The target was a CARD domain-containing protein from Mytilus, possibly a single domain of it.

Target sequence: MLHTHQIQLQKNYMMFVHGVDCKTDIADHLYQSDVLSTDEKEEICNSALTELESNRILYHILFWKGEDAYTHLLEALKHGEYQDVATEMEKTELSDQEIQLCQIGKYNKV

Starting nanobody (VHH) binder, numbered sequentially along the chain: DVQLQESGGGLVQAGGSLRLSCAASGSILNFVEVGWWRQAPGKEREFVARIEGFFLTELADSVKGRFTISIDSAENTLALQMNRLKPEDTAVYYCFAERALKYWGQGTQVTVSS

Structure prediction before any mutation:
Amino acid sequence: MLHTHQIQLQKNYMMFVHGVDCKTDIADHLYQSDVLSTDEKEEICNSALTELESNRILYHILFWKGEDAYTHLLEALKHGEYQDVATEMEKTELSDQEIQLCQIGKYNKV
Amino acid sequence: DVQLQESGGGLVQAGGSLRLSCAASGSILNFVEVGWWRQAPGKEREFVARIEGFFLTELADSVKGRFTISIDSAENTLALQMNRLKPEDTAVYYCFAERALKYWGQGTQVTVSS
């Protein structure tokens, strides 16, 4: 996940982990999109976990996925009837300082 | 299987400081919650501090203002900075981590003498 997307997800942590049920349509969509591995989907969808526990695990998995993961998460939320959540996440703005820190991290290797 | 190993315990005089560290066999950032618990002789294990979601910290009321919890991602460790230590802080301190399962370290002894 891009560092900017990580910040957007983190700013919406409470809404995401308390506001969705990721065990069905969201997990299936992310698996179909190759964001989740088979093992990760099985972990999230474990019937012994509460919705909150599954959402917290999904949050932590997604942080380290590829750059398309946030876009796929937003699409999964819209298909899963969580368009309100997706809209709030999409419009979450980064401060100029946060944007600058992401750019510095990108150029530190030059 | 996940392994947690504490270090930094020891003997200190009241008012002193100690820094505990916890190393994980996997990335510390893969846990949904990490934290510290402690157990004094003859007492039940009690909560000290935790971090959730990389940023949500909570400390027990008895340690607020004296203890600080942090993750060092570069060293892959969880830390507990303990300042202004009191004799009642004497305990074995356990590192805790959770994902689908709950994991505990073996503990490190902290002894605060008057």
């Amino acid at each position: 996940m891009l560092h900017t997307h990580q910040i957007q997800l983190q700013k919406n942590y409470m809404m995401f982990v308390h506001g969705v049920d990721c065990k069905t349509d969201i997990a299936d969509h992310l698996y179909q999109s190759d964001v989740l591995s088979t093992d990760e989907k099985e972990e999230i969808c474990n019937s012994a976990l509460t919705e909150l526990e599954s959402n917290r695990i999904l949050y932590h998995i997604l942080f380290w996925k590829g750059e398309d993961a946030y876009t796929h998460l937003l699409e999964a939320l819209k298909h899963g009837e969580y368009q309100d959540v997706a809209t709030e996440m999409e419009k979450t703005e980064l401060s100029d300082q946060e944007i600058q820190l992401c750019q510095i991290g990108k150029y530190n290797k030059v | 299987d996940v392994q947690l190993q504490e270090s930094g315990g020891g003997l200190v005089q009241a008012g002193g400081s100690l820094r505990l560290s916890c190393a994980a066999s996997g990335s510390i950032l893969n846990f949904v919650e990490v934290g510290w618990w402690r157990q004094a002789p003859g007492k039940e294990r009690e909560f000290v501090a935790r971090i959730e979601g990389f940023f949500l910290t909570e400390l027990a009321d008895s340690v607020k203002g004296r203890f600080t919890i942090s993750i060092d991602s570069a060293e892959n460790t969880l830390a507990l900075q303990m300042n202004r230590l009191k004799p009642e802080d004497t305990a074995v301190y356990y590192c805790f981590a959770e994902r689908a399962l709950k994991y505990w370290g073996q503990g490190t002894q902290v002894t605060v003498s008057s």

Nothing was measured experimentally; all structures and effects on binding were predicted by a model.

Given E33I in CDR1 and E98D in CDR3, the model expected improved binding, and this variant replaced the starting design as the incumbent. Binder position 33 traded a salt bridge with target R56 for packing against the same arginine. Binder E98 had lain near the similarly charged target E53, whereas the shorter D98 made no persistent contact. Elsewhere, binder L29, F31 and L56 each lost an interaction, and binder R50 approached target R56. The new packing or reduced acidic repulsion may have helped, but their contributions could not be separated.

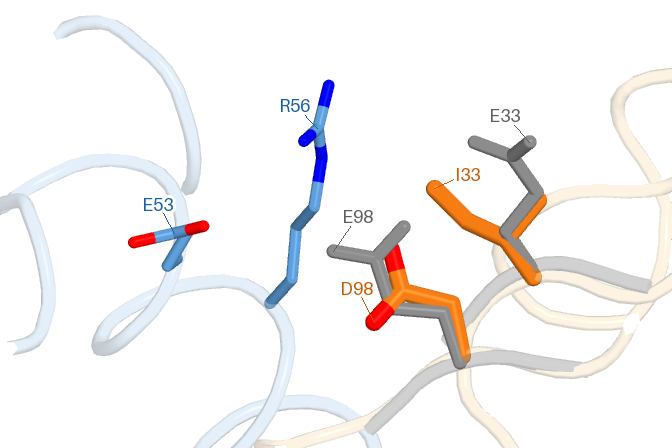
E33I and E98D with target E53 and R56, showing old side chains in gray, new ones in orange and target residues in blue. Dashes in these pictures mark polar contacts in a single prediction; a bond that most other predictions lack is treated as absent in the text.

F31L in CDR1 and F54W in CDR2 were predicted to strengthen binding, and both were carried forward. Binder W54 kept the phenylalanine's packing against target Y59, H60, F63, W64 and V110 and added a hydrogen bond to H60, as an indole can and a phenyl ring cannot. Binder position 31 went from grazing that histidine to forming a backbone hydrogen bond with it. These additions plausibly outweighed a lost backbone hydrogen bond between binder G53 and target Y59.

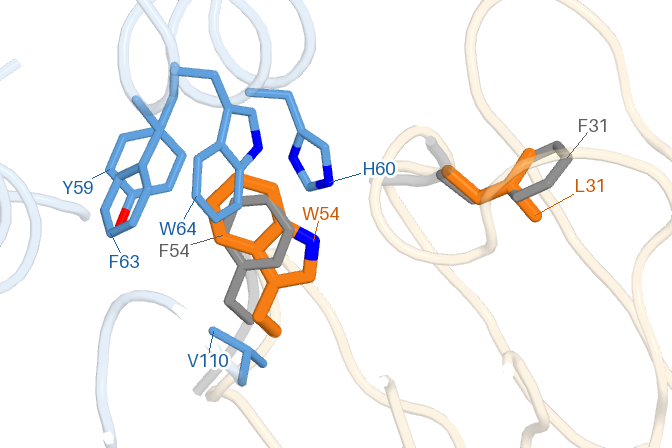
F54W and F31L with target Y59, H60, F63, W64 and V110.

On the model's reading, G53D and L56V in CDR2 were a large loss for binding, so the incumbent stood. Binder G53 had lightly contacted target Q10, Y13, Y59 and H60, while binder L56 had rested against Y13. The variant could not be placed reliably. A carboxylate may have been costly to bury among aromatic residues, and valine may have lacked the leucine's reach.

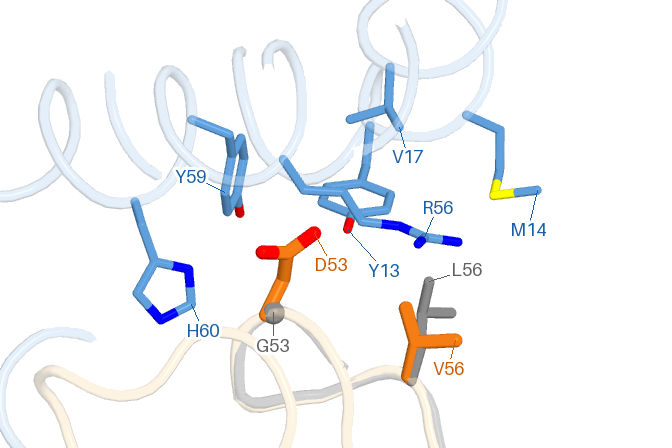
G53D and L56V overlaid on the incumbent's pose, with target Y13, M14, V17, R56, Y59 and H60.

With N30L in CDR1 and K102R in CDR3, binding was expected to diminish, and neither was kept. Binder N30 had only brushed target H60, and L30 merely skimmed H60 and W64. Binder R102 lost the lysine's marginal contact with target E53, and binder D98, which neighboured that glutamate in the incumbent, no longer did so. These peripheral changes did not readily explain the decline.

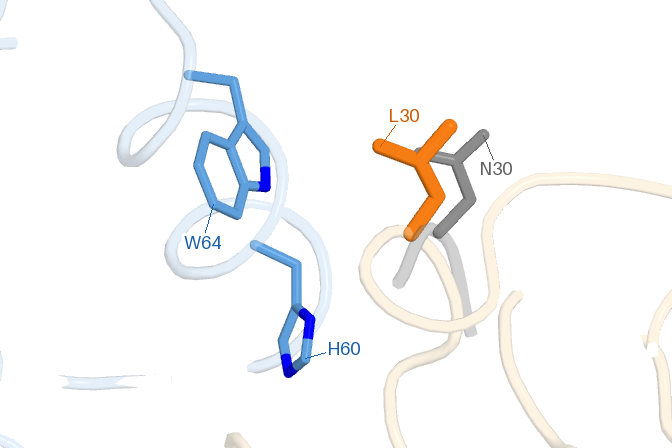
N30L with target H60 and W64.

R50P and E52P in the binder's CDR2 greatly weakened predicted binding and were discarded. Binder E52 had packed against target Y13 and R56, hydrogen-bonding to the first and forming a salt bridge with the second. Binder R50 had sat near the positive charge of target R56. No dependable pose emerged, but any relief of repulsion was probably overwhelmed by losing the glutamate or by the backbone restrictions of two prolines.

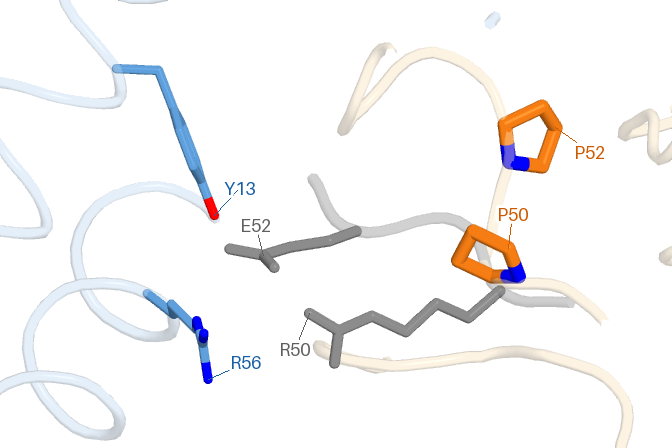
E52P and R50P superimposed on the incumbent's pose, with target Y13 and R56.

As modelled, L29F and L31F in CDR1 were a loss for binding, leaving the incumbent in place. Binder position 29 kept its backbone hydrogen bond to target H60 but stopped packing against target V110. Binder residues 31 and 54 both lost their hydrogen bonds to H60, and W54 also lost its packing with target Y59. A new salt bridge between binder K102 and target E53 apparently did not compensate for this loosening around the histidine.

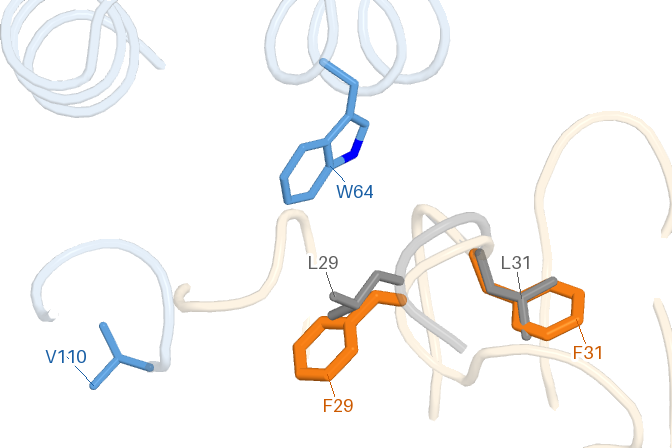
L29F and L31F with target W64 and V110.

Given L29N and L31I in CDR1, the model expected diminished binding, and the pair was dropped. Binder N29 still packed against target V110, but the backbone hydrogen bonds from binder positions 29 and 31 to target H60 disappeared, as did the bond from binder W54. The polar asparagine or the β-branched isoleucine may have shifted the loop, which would explain how side-chain substitutions disturbed backbone contacts.

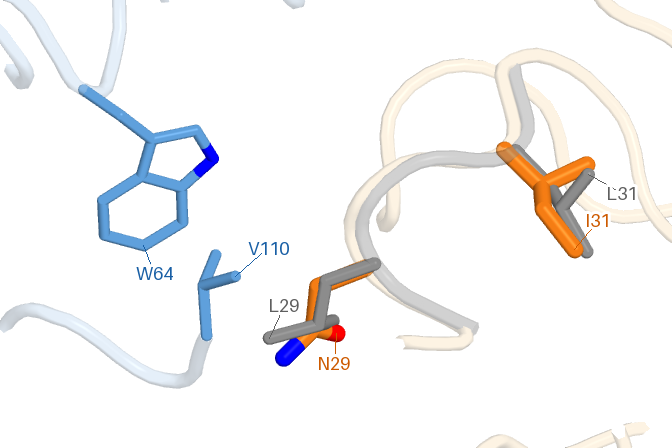
L29N and L31I with target W64 and V110.

L29I in CDR1 and W54R in CDR2 were predicted to weaken binding sharply and were not retained. Binder L29 had contacted target V110 and hydrogen-bonded through its backbone to target H60, while binder W54 had covered the largely aromatic patch around H60. The variant's placement was uncertain. A charged arginine may have suited that patch poorly, although branching at position 29 could also have contributed.

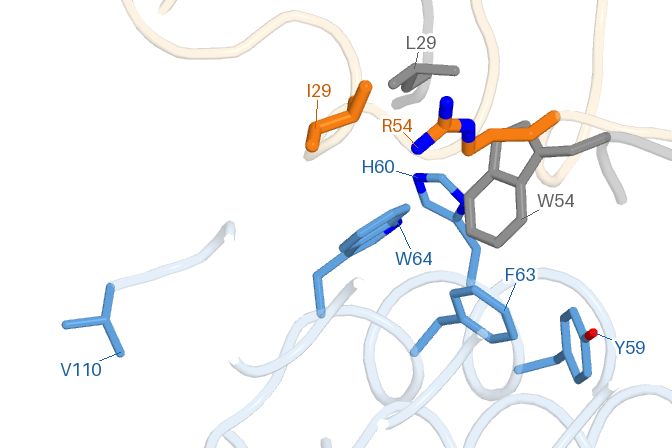
W54R and L29I with target Y59, H60, F63, W64 and V110.

In the model's assessment, L31W in CDR1 and R99K in CDR3 were a major loss for binding, and the incumbent remained. Binder L31 had supplied a backbone hydrogen bond to target H60, and binder R99 had combined a salt bridge to target E43 with packing against target I57. No reliable complex was obtained. Lysine preserved the charge but perhaps could not replace the longer arginine's flat guanidinium group, and tryptophan may have crowded CDR1.

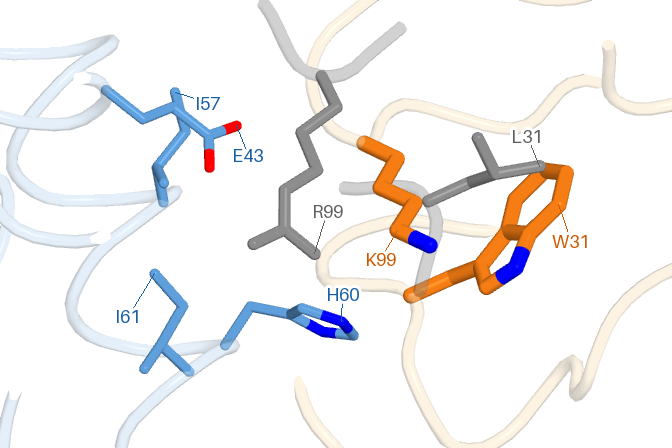
R99K and L31W with target E43, I57, H60 and I61.

With V32I in CDR1 and R99K in CDR3, expected binding was much diminished, and the variant was set aside. Binder V32 had nestled against target R56, I57 and H60, where an extra methylene might not have fitted. The new contacts could not be established. A second steep decline involving R99K cast suspicion on losing the arginine's interactions with target E43 and I57, though that substitution was not tested alone.

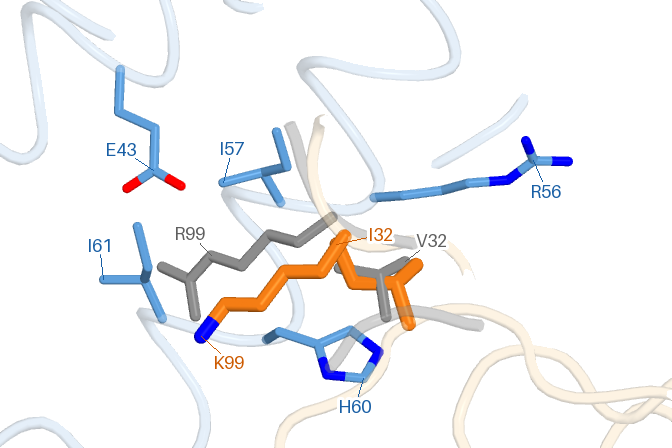
V32I and R99K with target E43, R56, I57, H60 and I61.

W54L in CDR2 and A100S in CDR3 strengthened predicted binding, giving a new incumbent. Binder L54 retained packing against target H60, W64 and V110, while giving up target Y59 and F63 and the hydrogen bond to H60. Binder A100 had only grazed target E43, L49 and I57, whereas S100 hydrogen-bonded to E43. An aromatic ring at position 54 thus appeared dispensable, although the gain could have come from either substitution.

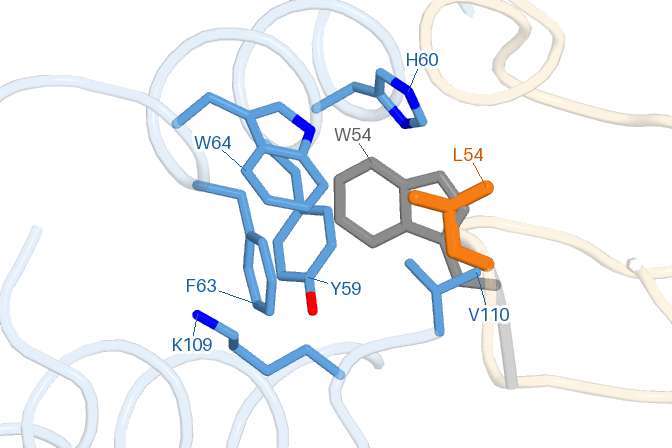
W54L with target Y59, H60, F63, W64, K109 and V110.

By the model's account, G53N and L54W in CDR2 were a large loss for binding, and the incumbent was unchanged. Binder G53 had lain lightly against target Y59 and H60, with binder L54 packed against target H60, W64 and V110. The variant had no trustworthy pose. Since tryptophan had been accommodated beside glycine, enlarging both neighbours at once may have overcrowded the loop.

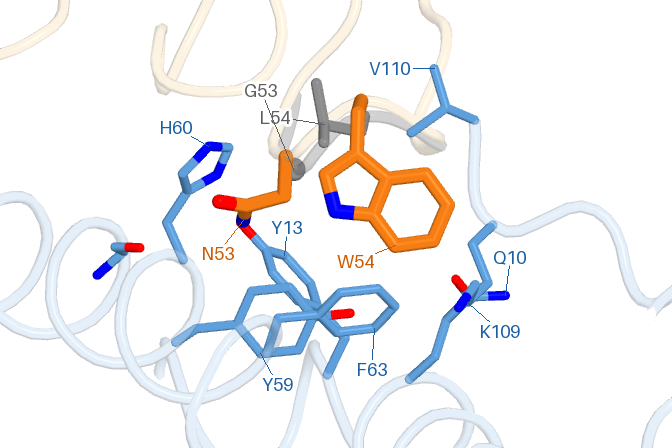
L54W and G53N overlaid on the incumbent's pose, with target residues including Y13, R56, Y59, H60, F63 and V110.

Given E52Y and F55Y in CDR2, the model expected far poorer binding, and neither was adopted. Binder E52 had hydrogen-bonded to target Y13 and paired with target R56, while binder F55 had packed against target Q10 and Y13. The new arrangement was unresolved, but tyrosine at position 52 could not have supplied the salt bridge. Its bulk, or the added hydroxyl at position 55, may have imposed a further cost.

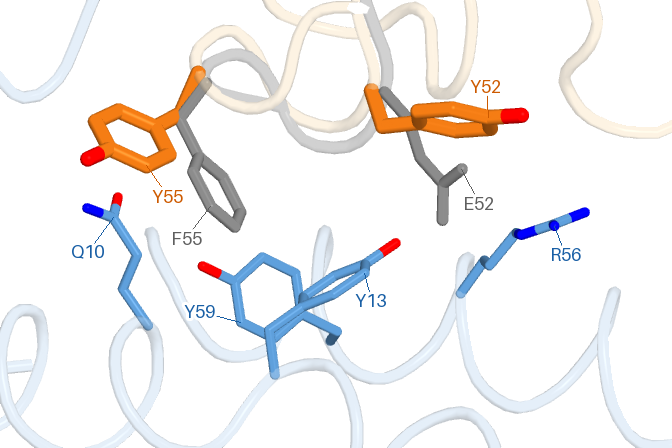
F55Y and E52Y superimposed on the incumbent's pose, with target Q10, Y13, R56 and Y59.

R50K in CDR2 and R99Y in CDR3 were computed to weaken binding severely and were rejected. Lysine retained the positive charge at binder position 50, which had lain near target R56. Tyrosine removed the charge with which binder R99 had engaged target E43 while packing against I57. Losing that salt bridge seemed the likelier cause, although the variant could not be positioned with confidence.

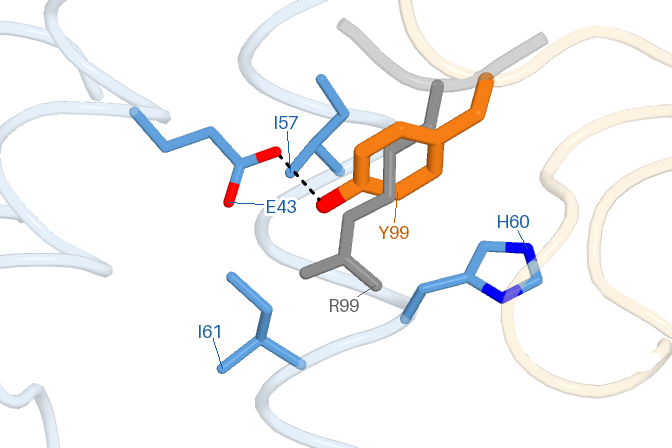
R99Y with target E43, I57, H60 and I61.

As the model saw it, F55L and L56I in CDR2 were a large loss for binding, so the incumbent was kept. Binder L55 still packed against target Q10 and Y13, as the phenylalanine had, while binder position 56 switched from target M14 to Y13. These modest changes did not account for the size of the decline, though leucine may have matched the target tyrosine less well than an aromatic ring.

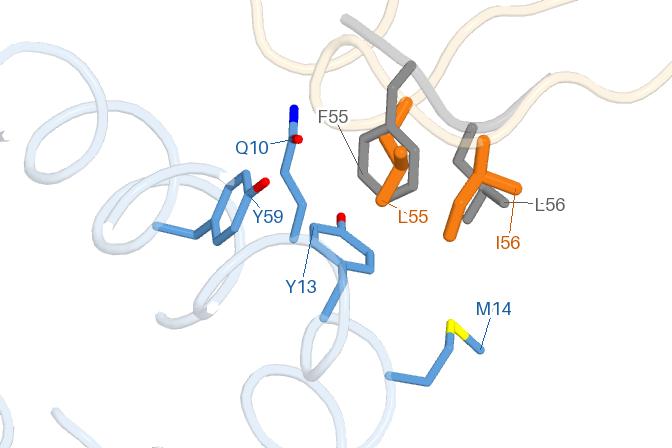
F55L and L56I with target Q10, Y13, M14 and Y59.

With L29K in CDR1 and R99F in CDR3, binding was expected to fall steeply, and the pair was not carried forward. Binder L29 had made a backbone hydrogen bond to target H60, and binder R99 had engaged target E43 and I57. No convincing pose was found. Phenylalanine might have packed against the isoleucine but could not have formed a salt bridge with the glutamate, and the lysine's contribution remained unknown.

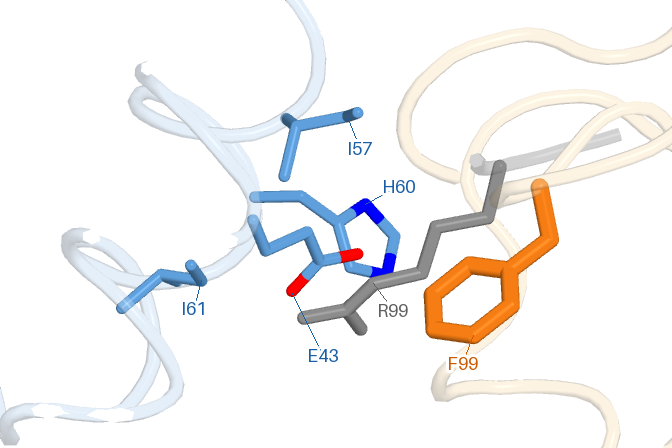
R99F overlaid on the incumbent's pose, with target E43, I57, H60 and I61.

G53N in CDR2 and D98E in CDR3 were predicted to strengthen binding, and the variant became the incumbent. Where glycine had made only glancing contacts, binder N53 packed against target Y13, Y59 and H60 and hydrogen-bonded to Y13, H60 and the backbone of target R56. Binder E98, like D98, lay near target E53. Binder F55 gained packing with target Y59, while binder L31 and S100 lost their hydrogen bonds to target H60 and E43, respectively. The asparagine's network plausibly drove the gain, though it was not isolated. Its contrasting result alongside binder W54 and D98 suggested that it needed the smaller leucine beside it.

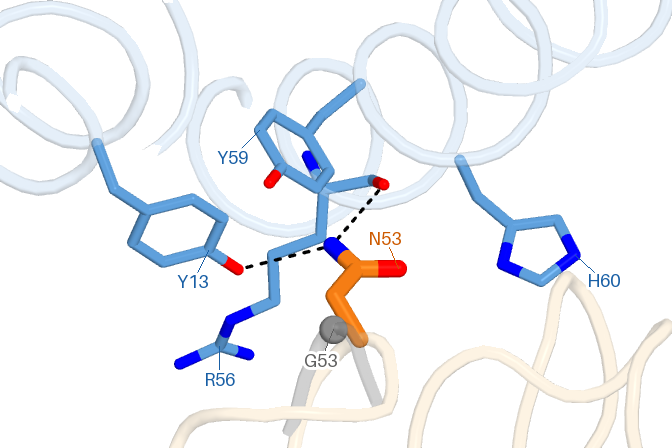
G53N with target Y13, R56, Y59 and H60.

This variant was the best overall, with a confidently modelled interface and far better predicted binding than the starting design. It carried F31L, E33I, G53N, F54L and A100S, position 98 having returned to glutamate.

Final sequence: DVQLQESGGGLVQAGGSLRLSCAASGSILNLVIVGWWRQAPGKEREFVARIENLFLTELADSVKGRFTISIDSAENTLALQMNRLKPEDTAVYYCFAERSLKYWGQGTQVTVSS

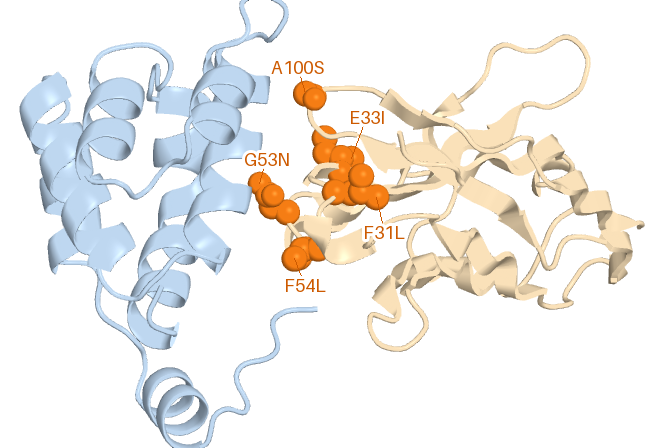
The whole final complex, with the target in pale blue, the binder in pale orange and side chains that differ from the start as orange spheres.

Overall, the predictions favored a binder that engaged the target's helical surface from R56 to W64, together with Y13 and E43. In CDR2, this meant glutamate at 52 for target R56 and Y13, neutral hydrogen-bonding asparagine at 53, hydrophobic leucine at 54 for target W64 and V110, and phenylalanine at 55 with leucine at 56 against target Y13. In CDR1, they favored leucines at 29 and 31, a backbone able to hydrogen-bond to target H60, and aliphatic V32 and I33 against target R56. In CDR3, they favored arginine at 99, spanning target E43 and I57.

Although every substitution was assessed in a pair, the predictions argued against replacing binder E52 or R99, introducing prolines at 50 and 52, placing aspartate at 53 or arginine at 54, and combining N53 with W54. Even conservative pairs such as F55L with L56I were strongly disfavored, whereas like charges near target R56 and E53 were tolerated.